A minibinder against an Acetobacter HEPN AbiU2-like domain-containing protein

Target sequence: MTISEEEGAYANRYLLFVYCLDTLAQDAIEQCRILQYYNVAWELKNDSLIDGYNTLSTGEKYLTSDQKYLIKTLLQNIENIPDEIINATNTRENHLKTMNDPVWTPLRFEARKLLDILAMETQRVHRLLNMDP

Starting binder, 93 residues: RDNLREVARSIYREDFDEDEEELFELFEEELDAVDEGDEEEIDEIMEDVQERAENEDDSEEKWALRKLLRLLRFLKAAFAYMRRQRRRREELR

A model of the two together, with the target as the first chain:
């Protein structure tokens, strides 16, 4: 399938974001399994912010106002995670303790809701890229 | 189908220099592991890249290796997402 460069760039960034969002929605054990080898909390925050803002930047004409608002809200909440959680000592035992901190619970809930609200766009992007799961 | 591989290659081409043959080889090994569904091979490749990044003294190379690791994590997250979607469809039966 041939798509425009503009829409292709958006679609790639969206996919990066939605898989990161899916990881954010998981429990601590799964998050640590996916993000192993680095500071799990830091990498999840950093990936979410980079991919989320890139999706907003490229997605102005593809996302609804409600979708953009909810993405922005989630990213703001991620920016507000306390630094002592993000910068916890980088050992595998501490990764799991950090991701079991209660601060992540509302973020997991927000991520799951956002995945549901984005479901049709996620399907559209998968089809655009010929990647039906 | 291997369209996840094509998306990953497209992202790679946007972010990496074409002349970095060693990084490209590591990336292609990961894509082959994804195609075979071998999560243990995926983890081994990611571990190798992470060890190289930790041991690399050149900041430009270290940054390139960290970018590659982020792309490899994208592939692992995609595999996990697709597995979860398959389980969800089975539960709706």
């Amino acid at each position: 399938m041939t798509i425009s460069e503009e829409e292709g760039a958006y679609a790639n960034r969206y996919l990066l974001f939605v898989y990161c969002l899916d990881t954010l929605a998981q429990d601590a054990i799964e998050q640590c399994r996916i993000l192993q080898y680095y500071n799990v909390a830091w990498e999840l925050k950093n990936d979410s912010l980079i991919d989320g803002y890139n999706t907003l930047s490229t997605g102005e004409k593809y996302l609804t106002s409600d979708q953009k608002y909810l993405i922005k809200t989630l990213l703001q909440n991620i920016e507000n995670i306390p630094d002592e959680i993000i910068n916890a000592t980088n050992t595998r035992e501490n990764h799991l303790k950090t991701m079991n901190d209660p601060v992540w619970t509302p973020l997991r809930f927000e991520a799951r809701k956002l995945l549901d609200i984005l479901a049709m766009e996620t399907q559209r992007v998968h089809r655009l890229l010929n990647m039906d799961p | 189908r291997d369209n996840l591989r094509e998306v990953a290659r497209s992202i790679y081409r946007e972010d990496f220099d074409e002349d970095e043959e060693e990084l490209f080889e590591l990336f292609e090994e990961e894509l082959d592991a994804v195609d075979e569904g071998d999560e243990e091979e995926i983890d081994e490749i990611m571990e190798d890249v992470q060890e190289r990044a930790e041991n690399e003294d050149d900041s430009e190379e270290k940054w390139a290796l960290r970018k590659l690791l982020r792309l490899l994590r994208f592939l692992k997250a995609a595999f996990a997402y697709m597995r979860r979607q398959r389980r969800r469809r089975e539960e709706l039966r």

The site is mostly helical. Binder helix 4 runs from the target's acidic E43, D47 and D51, past its L16 and Y19, to its D22 and E30. Helix 3 meets target R33 and the loop carrying Y37 and Y38, while helix 1 lies against target N12, L16, L129 and M131. All structures and effects on binding here are computed, not measured. Replacements are always in the binder, and each mutant is built on, and compared with, the best design so far.

1. With F74Y, predicted binding moves neither up nor down. Binder F74 packs on target L16 and Y19. The tyrosine keeps L16, trades Y19 for C20, D47 and D51, and hydrogen bonds to D51. The gains and losses seem to cancel, and phenylalanine stays.

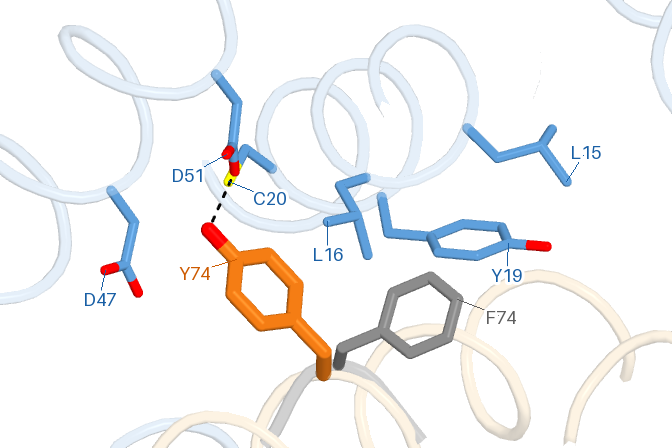
F74Y near target L16, Y19 and D51, with the old side chain gray, the new one orange and target residues blue. The close-ups each come from a single predicted structure, whose polar contacts are dashed; only those that persist from model to model count as bonds in the text.

2. E39L+K76N is likely a wash. Binder position 39 gives up its salt bridge to target R33. Position 76 moves its hydrogen bond from the backbone of target R33 to that of I34, and no longer holds a positive charge beside R33. That relief may offset the lost bridge. Neither replacement is kept.

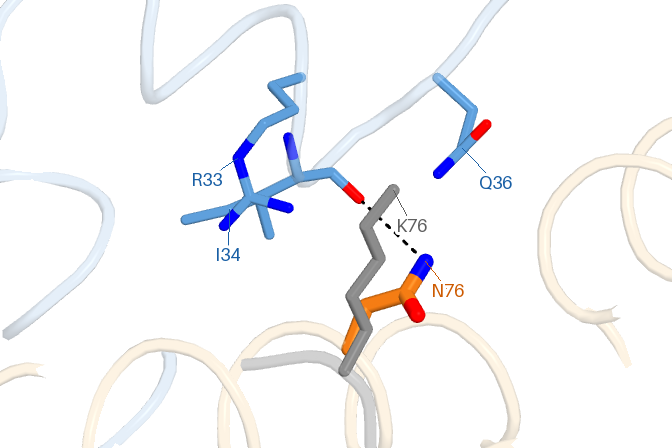
K76N with target R33, I34 and Q36.

3. With Q50W+E54Y, binding is expected to stay flat. Like the glutamine, binder W50 packs on target Y37 and hydrogen bonds to its backbone, though it loses Y38. Binder E54 only grazes target Y37, and Y54 finds no lasting partner. The added aromatic bulk brings no evident benefit, and the starting design stands.

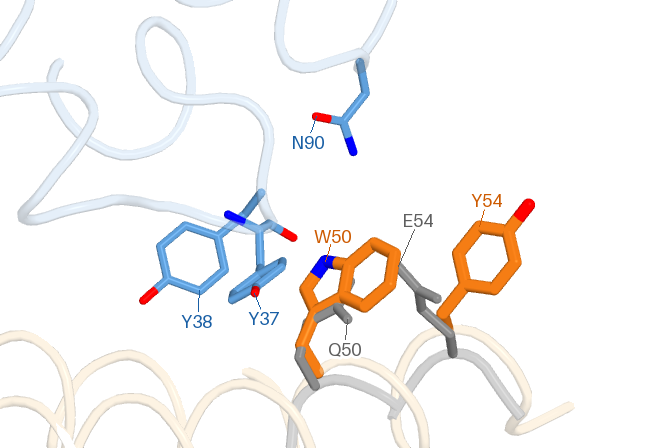
Q50W+E54Y near target Y37 and Y38.

4. Q50V+A78L weakens predicted affinity. Binder V50 still packs on target Y37, but loses Y38 and has no side-chain donor for the backbone hydrogen bond. Binder L78 keeps target Y19 and adds M131. Either replacement could be responsible, and both are dropped.

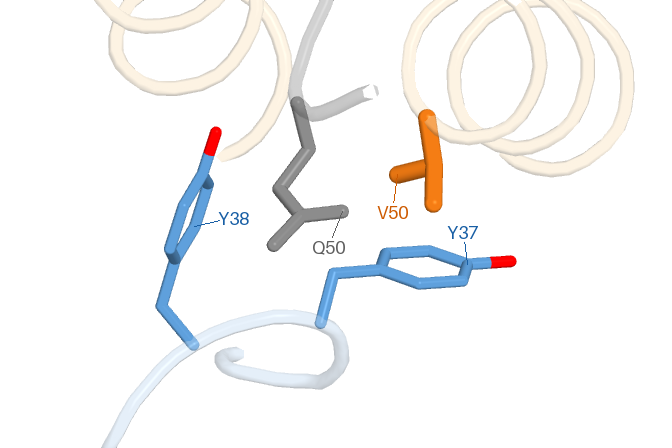
Q50V against target Y37 and Y38.

5. The R70K mutant is predicted to bind about as tightly as the best design so far. Binder R70 forms salt bridges with target D47 and D51, whereas lysine only brushes Y38 and D47. Perhaps a positive charge near this acidic patch suffices without close pairing. Arginine stays.

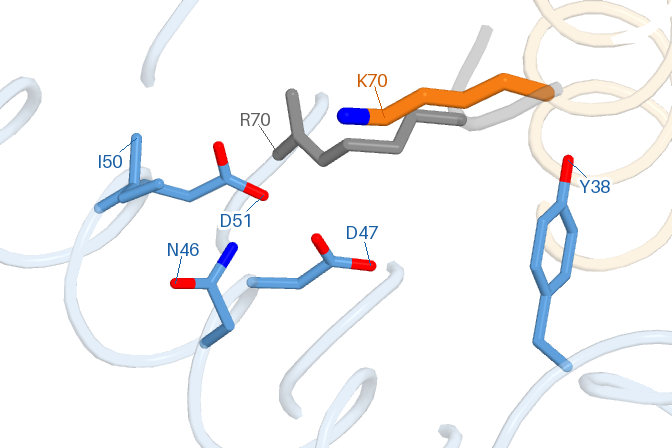
R70K near target Y38, D47 and D51.

6. R70L brings a decline in computed affinity. Leucine also forfeits the bridges to target D47 and D51, and scarcely reaches Y38. Unlike lysine it is neutral, which suggests that the charge matters. Binder L4 and E14 also lose their contacts with target M131 and R13. The mutant is set aside.

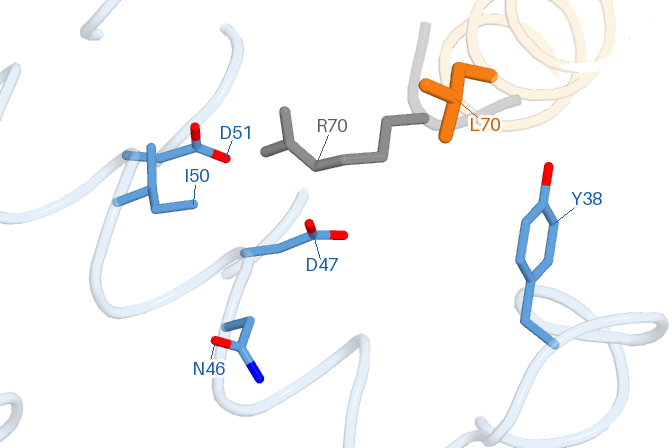
R70L with target Y38, D47 and D51.

7. After Y81K, modelled binding falls sharply. Binder Y81 packs among target Y19, D22 and H126, and a flexible, charged lysine is probably a poor substitute for that broad ring. The mutant cannot be placed on the target with confidence, so its contacts are unknown. Tyrosine stays.

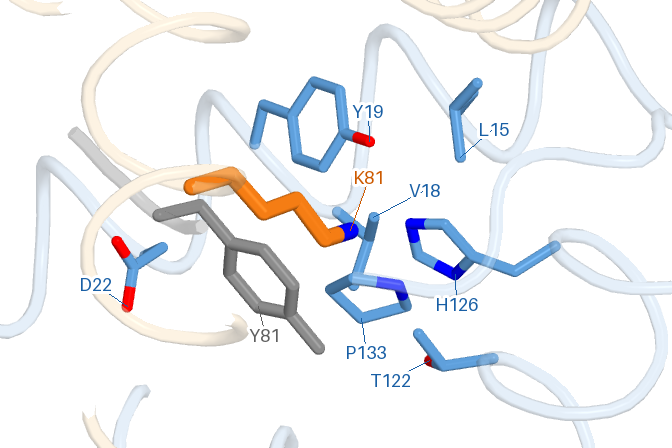
Y81K laid onto the earlier design's pose, with target Y19, D22 and H126.

8. Q50R is likely an improvement. The arginine packs on target Y38, without the glutamine's packing and hydrogen bond at Y37, and binder A80 gains contact with target I34. A long, charged side chain can lie well along an aromatic ring, but these contacts do not clearly explain the gain. This becomes the best design so far.

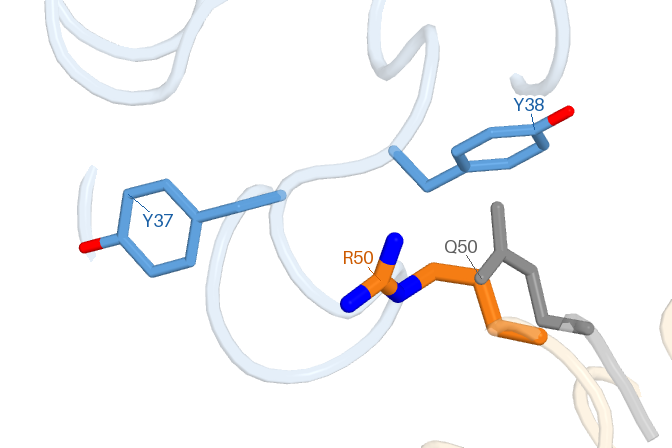
Q50R beside target Y37 and Y38.

9. With I11L, binding is expected to go down. Both isomers pack on target N12 and L16, but binder V7 loses target M131 in the mutant. The different branching may seat helix 1 slightly differently. Isoleucine stays.

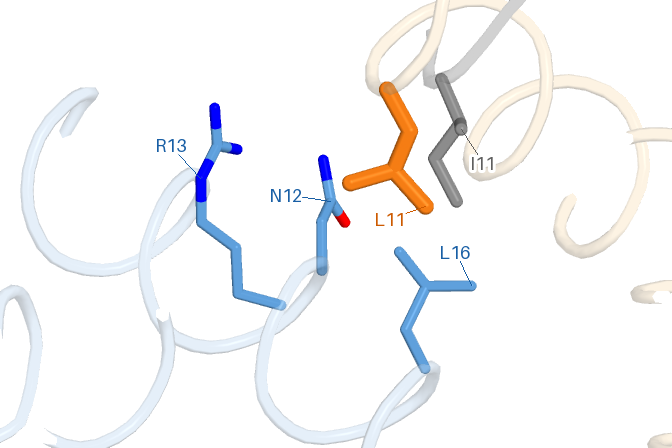
I11L against target N12, R13 and L16.

10. A78L alone greatly weakens predicted affinity. Leucine packs on target Y19 as alanine does, but neighboring binder A77 loses its contact with that ring. There is probably too little room here for a large side chain, which may also have hurt mutant 4. Alanine stays.

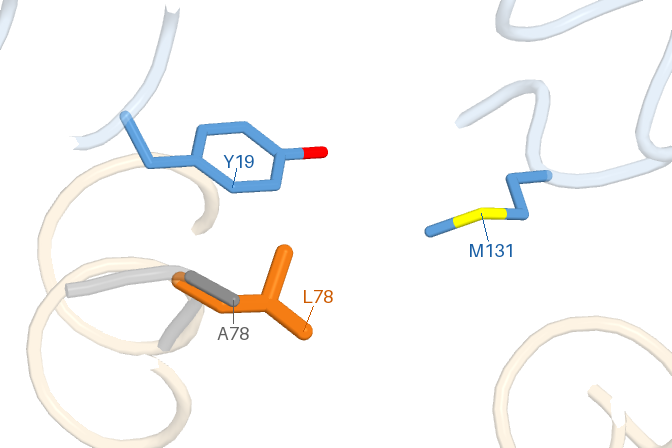
A78L with target Y19 and M131.

11. The R70M mutant is predicted to bind far less tightly than the best design so far. Methionine packs on target Y38 instead of pairing with D47 and D51, and binder A77 and A80 lose target Y19 and I34. A long side chain without the charge is apparently not enough, so arginine stays.

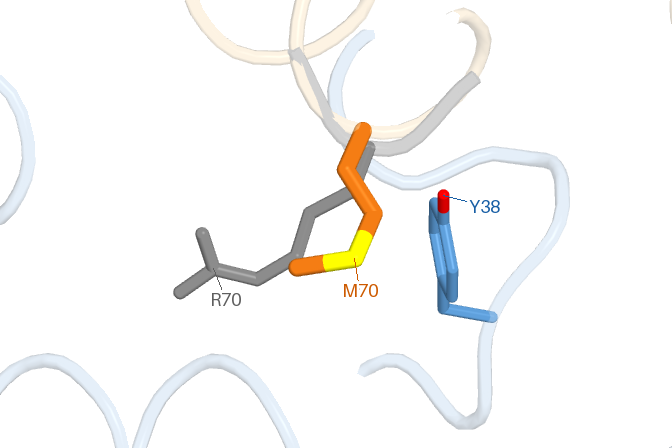
R70M near target Y38, with the old binder laid onto the new pose.

12. L4V brings a decline in computed affinity. Valine still packs on target M131, while distant binder A77 loses target Y19. The shorter side chain may cover the methionine less well, though the contacts give no clear cause. Leucine stays.

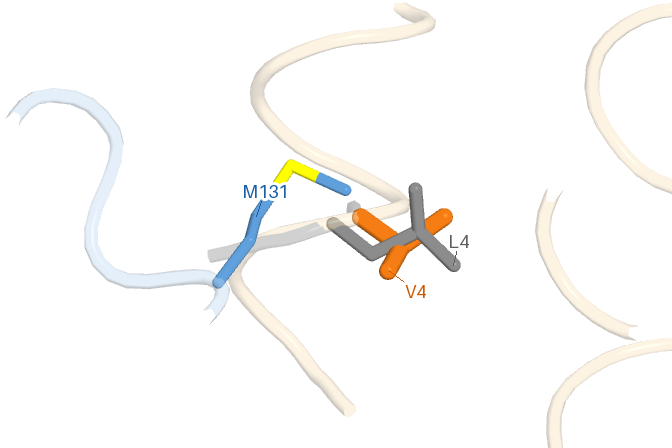
L4V beside target M131.

13. After V7I+M46L, modelled binding drops steeply. Binder I7 keeps the valine's contacts with target L129 and M131, and position 46 goes from grazing target I34 to having no stable partner. The whole binder shifts, making new contacts with target R13 and Y38 but losing the packing of its L4 on target M131 and the salt bridge from its E39 to target R33. The effects of the replacements cannot be separated here, and both are dropped.

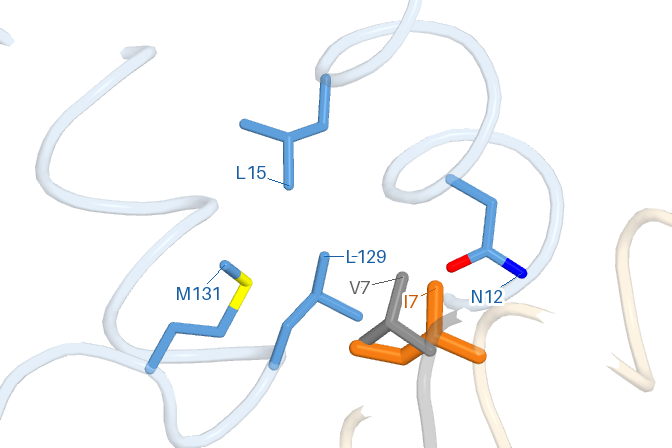
V7I among target N12, L15, L129 and M131.

14. S10A+E47D is likely an improvement. Binder A10 gives up the serine's hydrogen bond to target N12, and D47 just brushes target Y37, where the glutamate has no persistent contact. Alanine may stabilize helix 1, but the contacts do not explain the gain, and neither replacement can take the credit alone. Both join R50 in the best design so far.

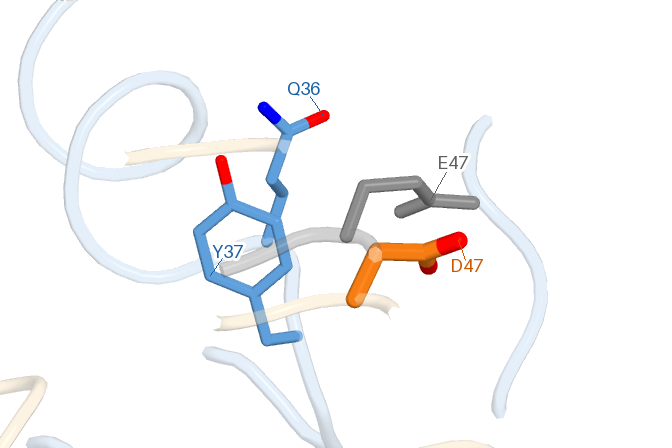
E47D near target Q36 and Y37.

15. With R50V, binding is expected to go down a long way. In the current design, binder R50 packs on target Y37 and hydrogen bonds to its backbone. Valine keeps only the packing, and binder R70 and A80 lose target I50 and I34. The position seems to want reach and a donor, which glutamine, tryptophan and arginine all offer. Arginine stays.

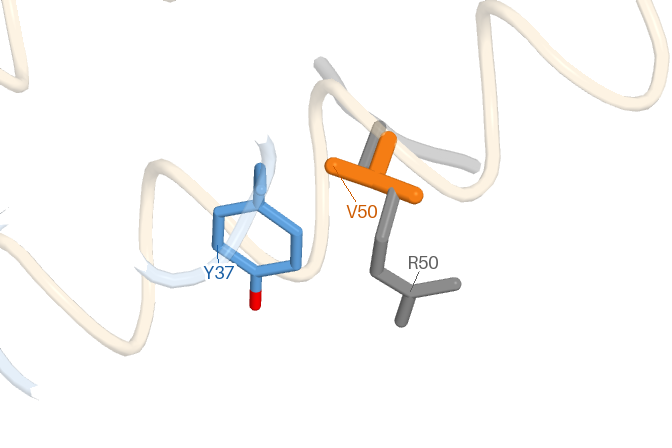
R50V at target Y37, with the old binder laid onto the new pose.

16. V7I alone greatly weakens predicted affinity. Isoleucine keeps target L129 and adds N12, while binder R70 loses target I50. The extra carbon may crowd a snug fit under helix 1, so an added contact need not be a benefit. Valine stays.

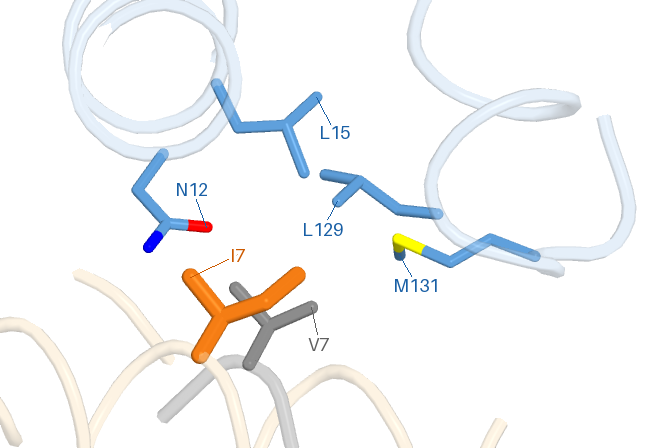
V7I with target N12, L129 and M131.

17. The M46L mutant is predicted to bind far less tightly than the best design so far. Binder M46 packs on target Y37 in this design, whereas leucine only skims Y37 and Y38. The longer, unbranched methionine probably reaches the ring more easily, and it stays. Each half of mutant 13 is thus unfavorable alone in the current design.

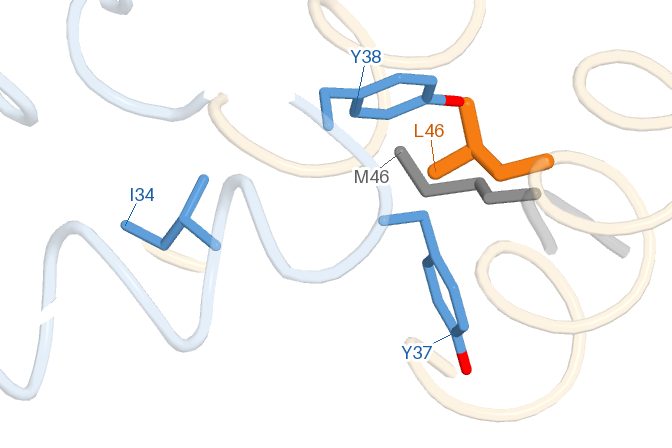
M46L near target I34, Y37 and Y38.

18. M82V brings a large decline in computed affinity. Binder M82 packs on P133, the last residue of the target sequence, and valine makes no lasting contact. It is probably too short, and it is also less suited to a helix. A new salt bridge from binder D15 to target R13 does not compensate, so methionine stays.

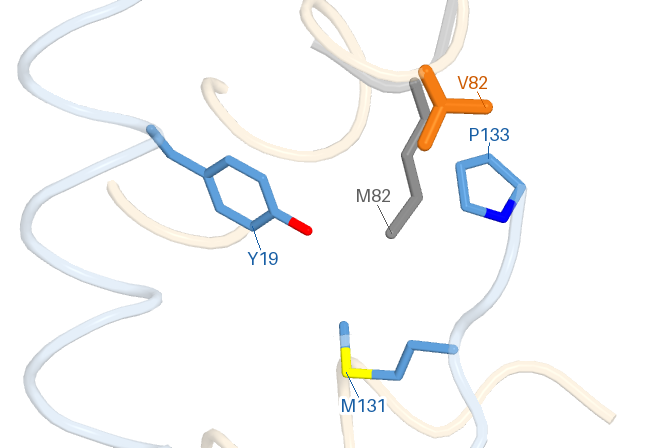
M82V with target Y19, M131 and P133.

19. After R50I+K76L, modelled binding falls sharply. Binder I50 packs on target Y37 without the backbone hydrogen bond. Binder L76 sheds the charge clash with target R33, but also loses the hydrogen bond to its backbone and nearly all contact with I34. Position 50 echoes R50V, though either replacement could contribute, and both are dropped.

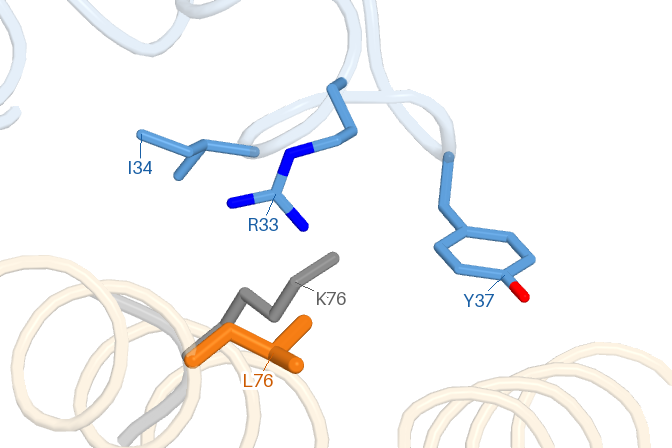
K76L beside target R33, I34 and Y37.

The overall best is mutant 14, which carries S10A+E47D+Q50R. It has a confidently modelled interface and is predicted to bind far better than the starting design.

Final binder: RDNLREVARAIYREDFDEDEEELFELFEEELDAVDEGDEEEIDEIMDDVRERAENEDDSEEKWALRKLLRLLRFLKAAFAYMRRQRRRREELR

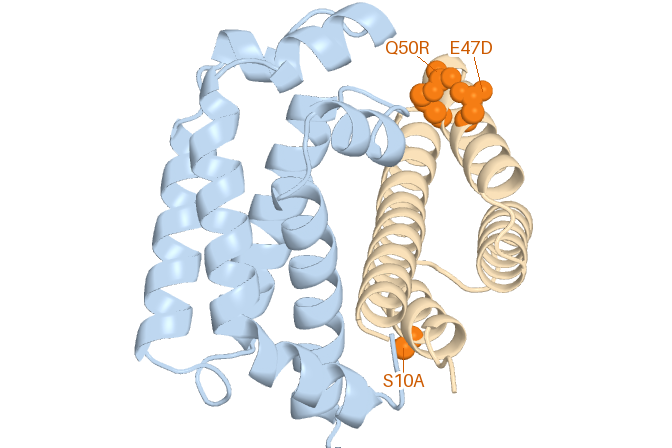
The final complex, with the target pale blue, the binder pale orange and the side chains that differ from the start as orange spheres.

The predictions favor a binder whose helix 4 fits closely around target Y19. That means a small alanine at 78, an aromatic ring at 74, tyrosine rather than lysine at 81, and methionine at 82 to reach target P133. They also favor a positive charge at binder position 70, facing target D47 and D51. Binder R73 and R84 pair with other acidic target residues, though neither is varied here.

At the target's Y37 loop, the predictions favor methionine at binder position 46 and a long hydrogen-bond donor at 50, with arginine the best tried. Position 76 may also want a donor for the target backbone, but that evidence comes only from paired replacements. On helix 1 the preferred side chains are L4, V7 and I11, and A10 is supported only together with binder D47. The changes to avoid are neutral hydrophobic residues at 70, short branched ones at 50 or 82, and extra bulk at 7 or 78. Even conservative hydrophobic swaps at 4, 11 and 46 are predicted to cost affinity.